Designing a minibinder against the toxin RelE

The target was the addiction module toxin RelE from Pseudomonadota.

Target sequence: MRLDWSVLAVADRERIFDYVATDNPRAAVALDERIEQHVEVLLAFPESGRPGRVEGTRELIVGGTPYIAAYRIDSRAIRILRILHMSQLWPDGLP

Starting binder sequence: SERARLAFLFLLLLGEFRNRNPGVDHAEIREVARAVRAYYLDGDDAGLERRIASIRSRRLRDFVRAALDSGFEFERMPPDLQDIYRAVREGR

Modelled complex:
């Protein structure tokens, strides 16, 4: 089983990096490492996330951060769909 | 800073390399990622050189060398690295 990042998820990581790096470049790299490491755990424990708001998806809270990884389990891959800020997932966060 | 952004870009390219090379040992890729971070953020040149010398996967070693040698300038990248870079930056 492999870990596949969608183009949108990579763009999310870059956006998050740019936002944090404005004030703290070292923290920006550390945050991205934490996101990647938490997501990598899904290779061993694919169902660690909760059922997502979109049918057929799951959401993993990236511990110690305000971010959630939205993902799908395919037969041969864990596909990371998005990296979203928790505030975007509050009752009014998604249009 | 420029060095932190280069570390970030390198780590994104490593992720795409992993996707394209499922036979390469995941643990080696993680150790390279750690050495890349220390190189760019802490100036640990010797640590990165030691890591590169210990890489068992020829594909991984060649990829790391190409990324460093290119300085992330697209036109200096060999074709394999250009494809990975394009996939990361343009979603292909």
């Amino acid at each position: 089983m492999r870990l596949d990042w969608s183009v949108l998820a990579v763009a999310d990581r870059e956006r998050i990096f740019d936002y944090v790096a404005t004030d703290n470049p070292r923290a920006a790299v550390a945050l991205d490492e934490r996101i990647e490491q938490h997501v990598e755990v899904l290779l061993a424990f694919p169902e660690s996330g909760r059922p997502g708001r979109v049918e057929g998806t799951r959401e993993l809270i990236v511990g110690g951060t305000p971010y959630i990884a939205a993902y799908r389990i395919d037969s041969r891959a864990i596909r990371i769909l998005r990296i979203l800020h928790m505030s975007q997932l509050w009752p009014d966060g998604l249009p | 800073s420029e060095r932190a952004r280069l570390a970030f870009l390198f780590l994104l390219l490593l992720g795409e390399f992993r996707n394209r090379n499922p036979g390469v040992d995941h643990a080696e890729i993680r150790e390279v990622a750690r050495a890349v971070r220390a190189y760019y953020l802490d100036g640990d040149d010797a640590g990165l050189e030691r890591r590169i010398a210990s890489i068992r996967s020829r594909r991984l070693r060649d990829f790391v060398r190409a990324a460093l040698d290119s300085g992330f300038e697209f036109e200096r990248m060999p074709p394999d690295l250009q494809d990975i870079y394009r996939a990361v930056r343009e979603g292909r």

All structures and binding changes described here came from a computational model judging predicted interfaces, not from measurements.

The first design made the replacement D42E in the binder's second helix, where Asp42 formed a salt bridge with the target's Arg26. It scored below the starting binder, which remained the current lead. Glutamate kept the charge but made only glancing contact with Arg26, suggesting that the shorter aspartate placed its carboxylate better.

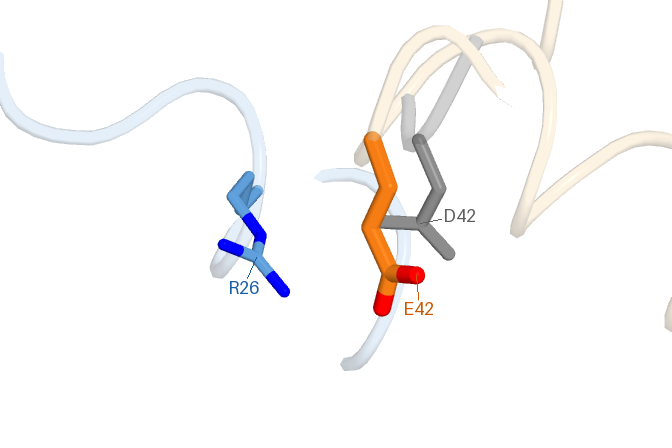
D42E beside target Arg26, with the old side chain in gray, the new one in orange and the target residue in blue. Only one of the repeated predictions is pictured each time, with dashes for its possible hydrogen bonds; the text counts only contacts that most of the models share.

Next came R18W+R89M. In the binder's first helix, Arg18 rested against RelE's Leu3 and paired with its Glu36, while Arg89 in the fifth helix paired with target Glu14. Computed binding went down sharply, and the model could not place the binder reliably. Losing the charge pairs was a plausible cause, though neither replacement could be blamed alone.

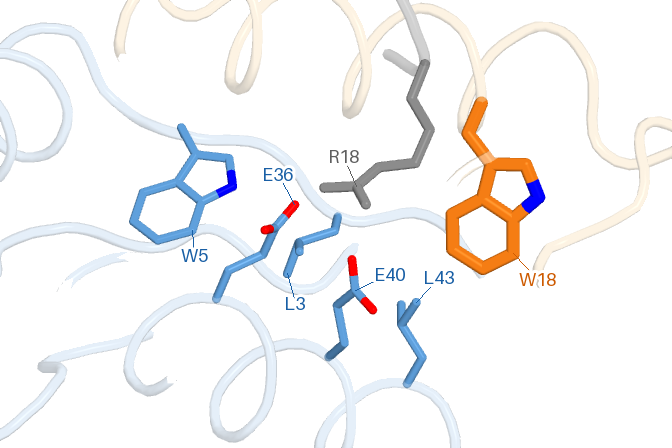
R18W with target Leu3, Trp5, Glu36, Glu40 and Leu43.

R37N+D42Y changed the second helix, where Arg37 lay against target Val29 and formed a salt bridge with target Glu33, and Asp42 paired with target Arg26. The combination was predicted to be highly damaging. No dependable complex emerged, perhaps because neutral side chains could not stand in for these complementary charges.

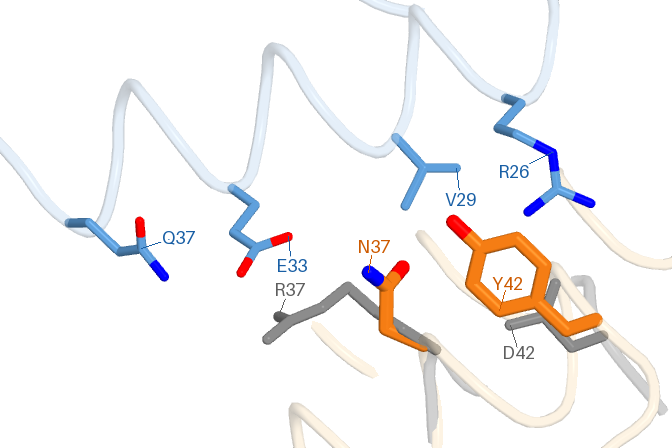
R37N+D42Y overlaid on the earlier design's pose, with target Arg26, Val29, Glu33 and Gln37.

F8Y+R37Y replaced Arg37 again, along with the first helix's Phe8, which nestled among RelE's Arg13, Glu14, Phe17 and Asp32. This design scored far below the current lead, and its binding mode was uncertain. The extra hydroxyl may have fitted poorly at position 8, or losing the arginine may have been enough.

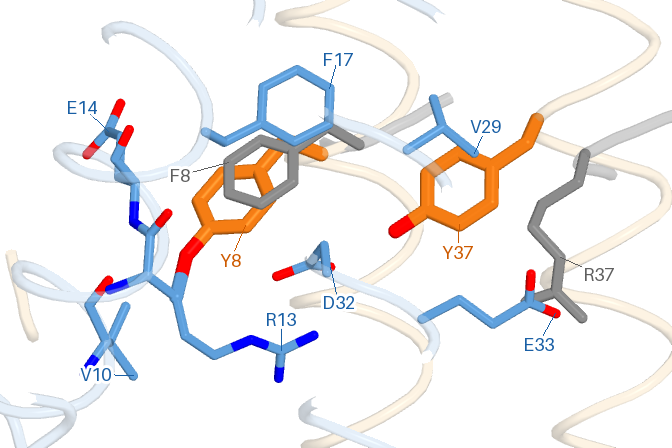
F8Y+R37Y with target residues including Arg13, Phe17, Val29 and Glu33.

F8R+A33Y exchanged the same phenylalanine for arginine and enlarged the second helix's Ala33, which had no consistent target contact. It was predicted to weaken binding greatly. With no trustworthy structure, lost aromatic packing and added bulk both remained possible explanations.

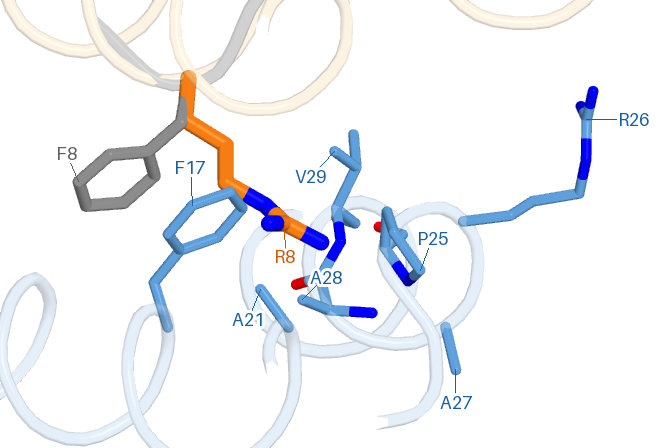
F8R overlaid on the earlier design's pose, with target residues including Phe17, Pro25 and Val29.

A4L+R18L put leucines in the first helix, replacing Ala4, which touched target Pro25, and Arg18, the partner of target Leu3 and Glu36. Computed binding fell steeply, so the starting binder stayed ahead. The model found no convincing arrangement; crowding near Pro25 or the missing salt bridge could have contributed.

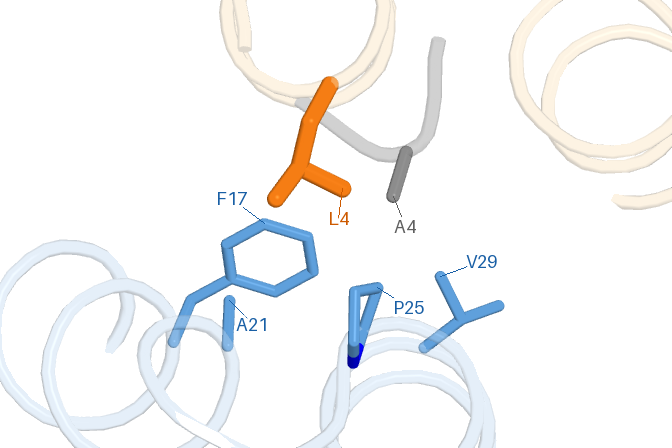
A4L with target Phe17, Ala21, Pro25 and Val29.

L11R replaced a first-helix leucine that only grazed target Val29. It scored far above the starting binder and became the current lead. Arg11 formed salt bridges with RelE's Asp32, Glu33 and Glu36, lay against Glu33 and hydrogen-bonded to the backbone of Asp32. A long, positive side chain suited this acidic cluster, apparently enough to outweigh repulsion from the target's nearby Arg13.

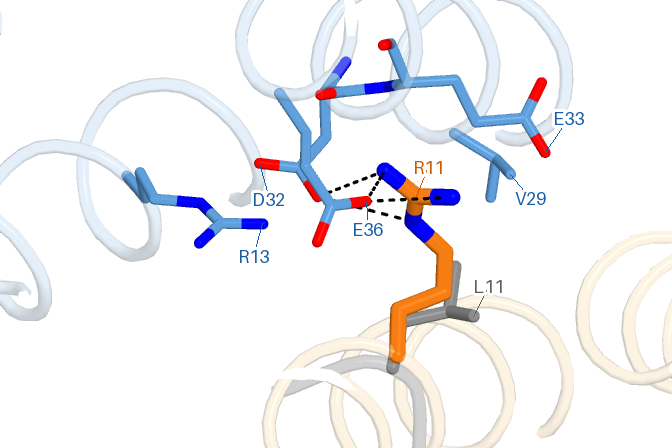
L11R with target Arg13, Val29, Asp32, Glu33 and Glu36.

R11K+E90V changed that arginine in the acidic cluster, along with the fifth helix's Glu90, which just brushed target Val7. Computed binding went down. Lys11 kept the salt bridges to target Asp32 and Glu36 but lost the one to Glu33 and the backbone hydrogen bond. Binder Arg37 also stopped packing against Glu33, and Val90 made no lasting contact. Lysine's compact amine probably spanned the cluster less well than arginine's broad guanidinium group, although E90V may have shared the blame.

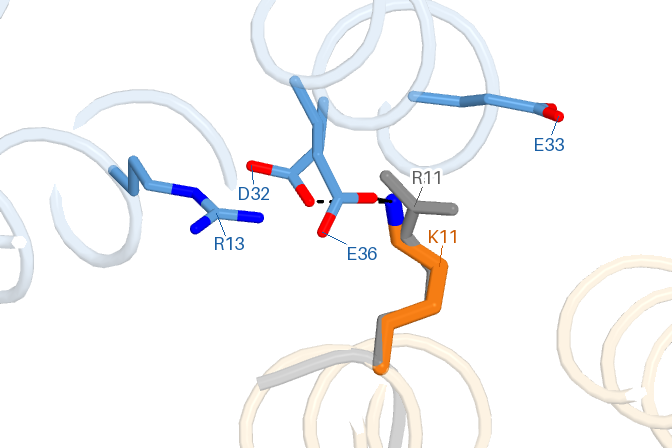
R11K with target Arg13, Asp32, Glu33 and Glu36.

A4R lengthened the binder's small alanine beside target Pro25. It was predicted to be severely damaging. Arg4 touched RelE's Phe17, Ala21 and Pro25 and hydrogen-bonded to the Ala21 backbone, but binder Leu41 lost its backbone hydrogen bond to target Arg26. The larger residue may have gained local contacts at the expense of how the second helix sat.

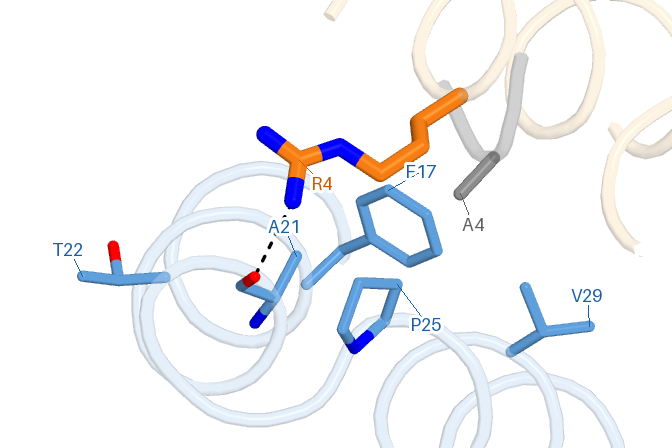
A4R with target Phe17, Ala21, Thr22, Pro25 and Val29.

R5Y+R89M replaced two binder arginines that both formed salt bridges with target Glu14. Arg5, in the first helix, also paired with target Asp18 and leaned on Phe17. The design was predicted to strengthen binding, and both replacements joined L11R in the current lead. Tyr5 packed against Glu14 and Phe17 and hydrogen-bonded to Glu14, which Met89 scarcely reached. Binder Arg11 traded its backbone hydrogen bond for packing against target Glu36. An aromatic ring with a polar tip plausibly suited the mixed surface facing position 5, but neither replacement was tested alone.

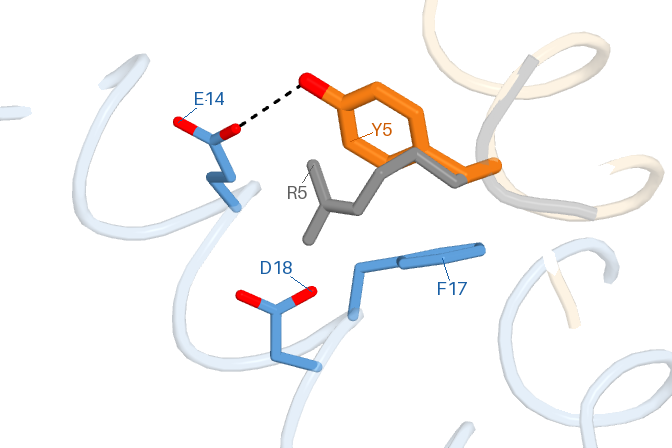
R5Y with target Glu14, Phe17 and Asp18.

V88F enlarged a fifth-helix valine in faint contact with target Val10. It scored below the current lead. Phe88 did pack against Val10, and binder Arg92 gained a salt bridge to target Glu14, but binder Asn19 no longer rested on target Arg2. Closer contact in one place may have disturbed the fit elsewhere.

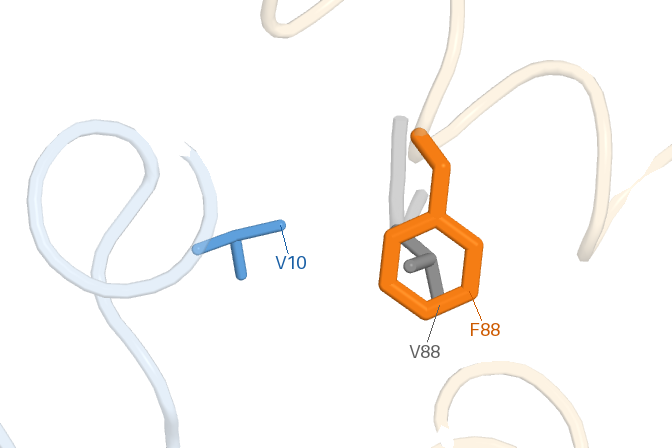
V88F beside target Val10.

R11Q+N19D altered the binder's arginine at the acidic cluster and the first helix's Asn19, which touched RelE's Arg2 and hydrogen-bonded to its Asp4 and the backbone of its Leu3. Computed binding dropped heavily, leaving no reliable placement. Glutamine cannot form salt bridges, and aspartate would bring negative charge toward Asp4 while removing a hydrogen-bond donor, so either could have hurt.

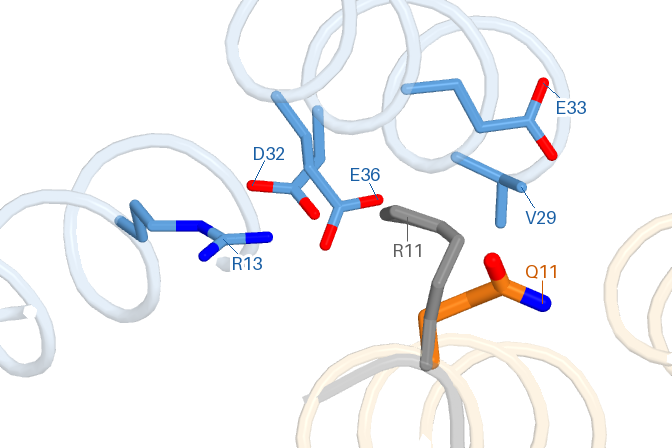
R11Q overlaid on the earlier design's pose, with target Arg13, Val29, Asp32, Glu33 and Glu36.

N19H+R37Y changed the same asparagine beside the target's strand, plus Arg37, the partner of target Val29 and Glu33. It scored far below the current lead. His19 still touched Arg2 and Tyr37 still touched Val29, but the hydrogen bonds and salt bridge at these positions were gone. Binder Ala4 and Tyr5 lost contacts too. Packing alone seemed a poor substitute for the polar interactions.

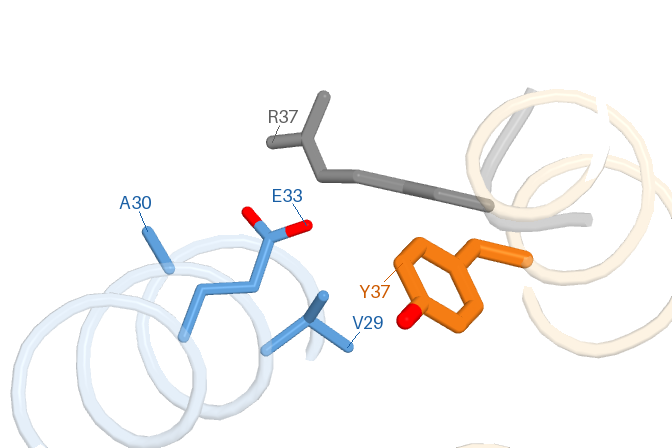
R37Y with target Val29, Ala30 and Glu33.

A7Y replaced a first-helix alanine with no regular contact with RelE. It was predicted to be advantageous and was carried into the current lead. Tyr7 lay against target Val29 and hydrogen-bonded to target Glu33. Binder Arg37 gave up its Val29 contact, while Arg11 regained its hydrogen bond to the target's Asp32 backbone and stopped packing against Glu36. Tyrosine probably helped by reaching both a hydrophobic side chain and an acid from a previously idle position.

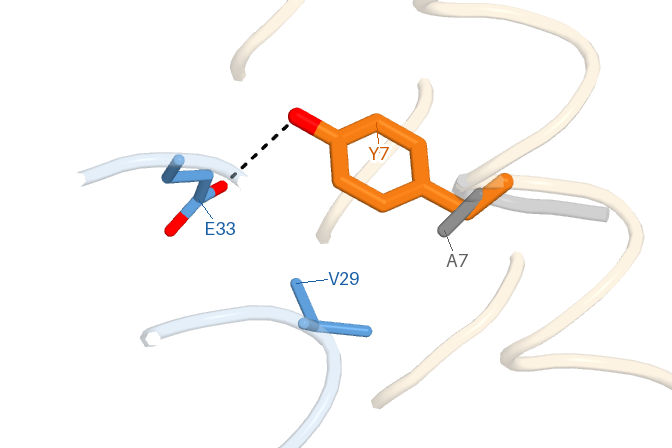
A7Y with target Val29 and Glu33.

R18H replaced binder Arg18, which by now formed a salt bridge with target Glu40. The replacement was predicted to be tolerated, with binding about unchanged, and was not kept. His18 had no persistent target contact, so that salt bridge appeared to add little in this setting.

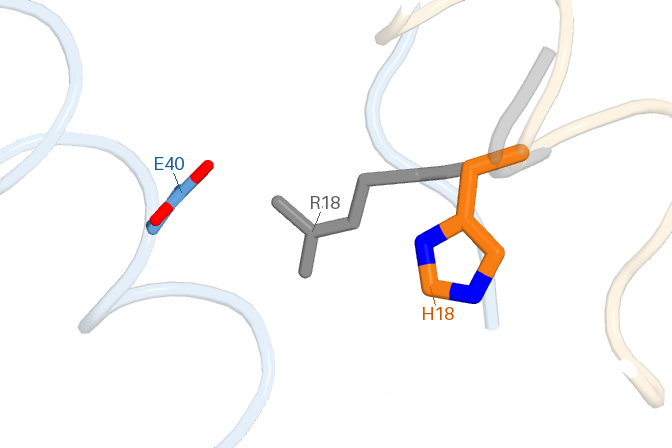
R18H beside target Glu40.

A53R changed a third-helix alanine that had no stable contact with RelE. It scored about level with the current lead and was not adopted. Arginine found no partner on the target either, which likely explained the lack of effect.

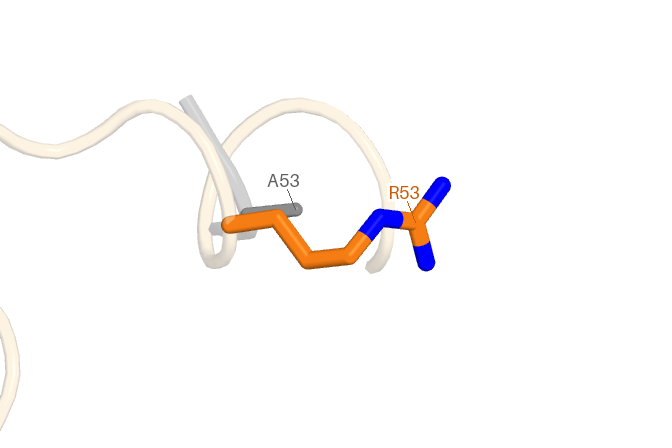
A53R, with no target residue close enough to be drawn.

F8W+R11W placed tryptophans at binder Phe8, set among target Arg13, Glu14, Phe17 and Asp32, and at Arg11, then paired with target Asp32 and Glu36. Computed binding went far down. Trp8 kept the same neighbors and hydrogen-bonded to Asp32, while Trp11 touched target Glu33 and hydrogen-bonded to Glu36. However, the salt bridges from position 11 vanished, the binder shifted, and its Asn19 stopped packing against target Arg2. Lost charge and added bulk were both plausible causes.

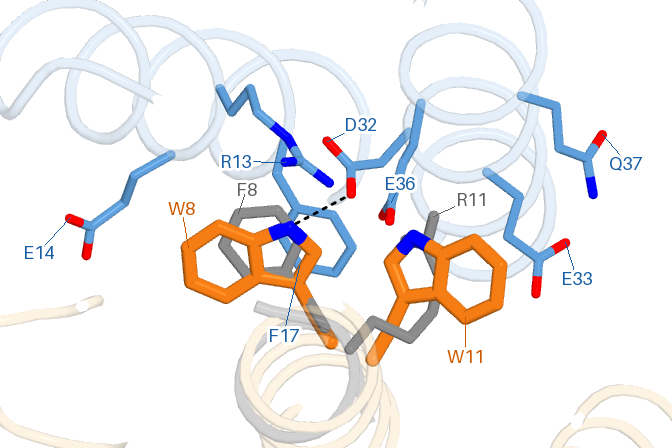
F8W+R11W with target residues including Arg13, Phe17, Asp32, Glu33 and Glu36.

The best design overall was R5Y+A7Y+L11R+R89M, which scored far above the starting binder and had a confidently predicted interface.

Final binder sequence: SERAYLYFLFRLLLGEFRNRNPGVDHAEIREVARAVRAYYLDGDDAGLERRIASIRSRRLRDFVRAALDSGFEFERMPPDLQDIYRAVMEGR

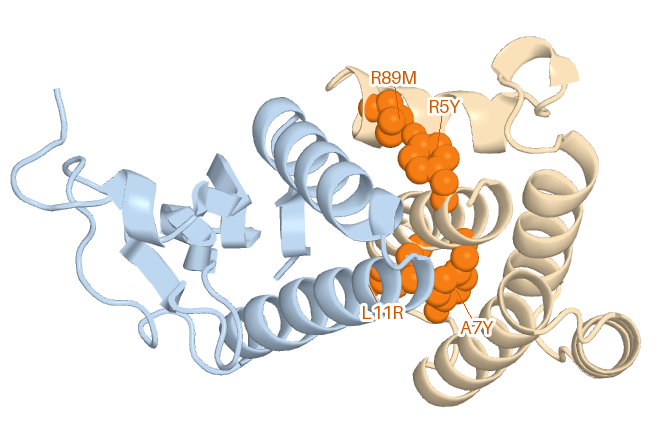
The final complex, with RelE in pale blue, the binder in pale orange and the side chains of R5Y+A7Y+L11R+R89M as orange spheres.

Against RelE, the predictions favored a binder whose first helix carried most of the interface. The clearest preference was for arginine at position 11, facing the target's Asp32, Glu33 and Glu36. Tyrosine suited places where a ring could pack while its hydroxyl reached an acid: position 7 by target Val29 and Glu33, and probably position 5 by target Phe17 and Glu14. The predictions also favored a small alanine at position 4 against target Pro25, aspartate over glutamate at 42 for target Arg26, and valine over phenylalanine at 88 beside target Val10.

The binder's aromatic Phe8, hydrogen-bonding Asn19 and positive Arg37 looked worth keeping, although each was only replaced alongside another residue. Positions 18 and 53 each tolerated a replacement in the best design. The changes to avoid, by these predictions, were removing the charge at position 11, giving up the polar contacts at 19 and 37, and adding bulk at 4 or 88, where new contacts came with lower computed binding.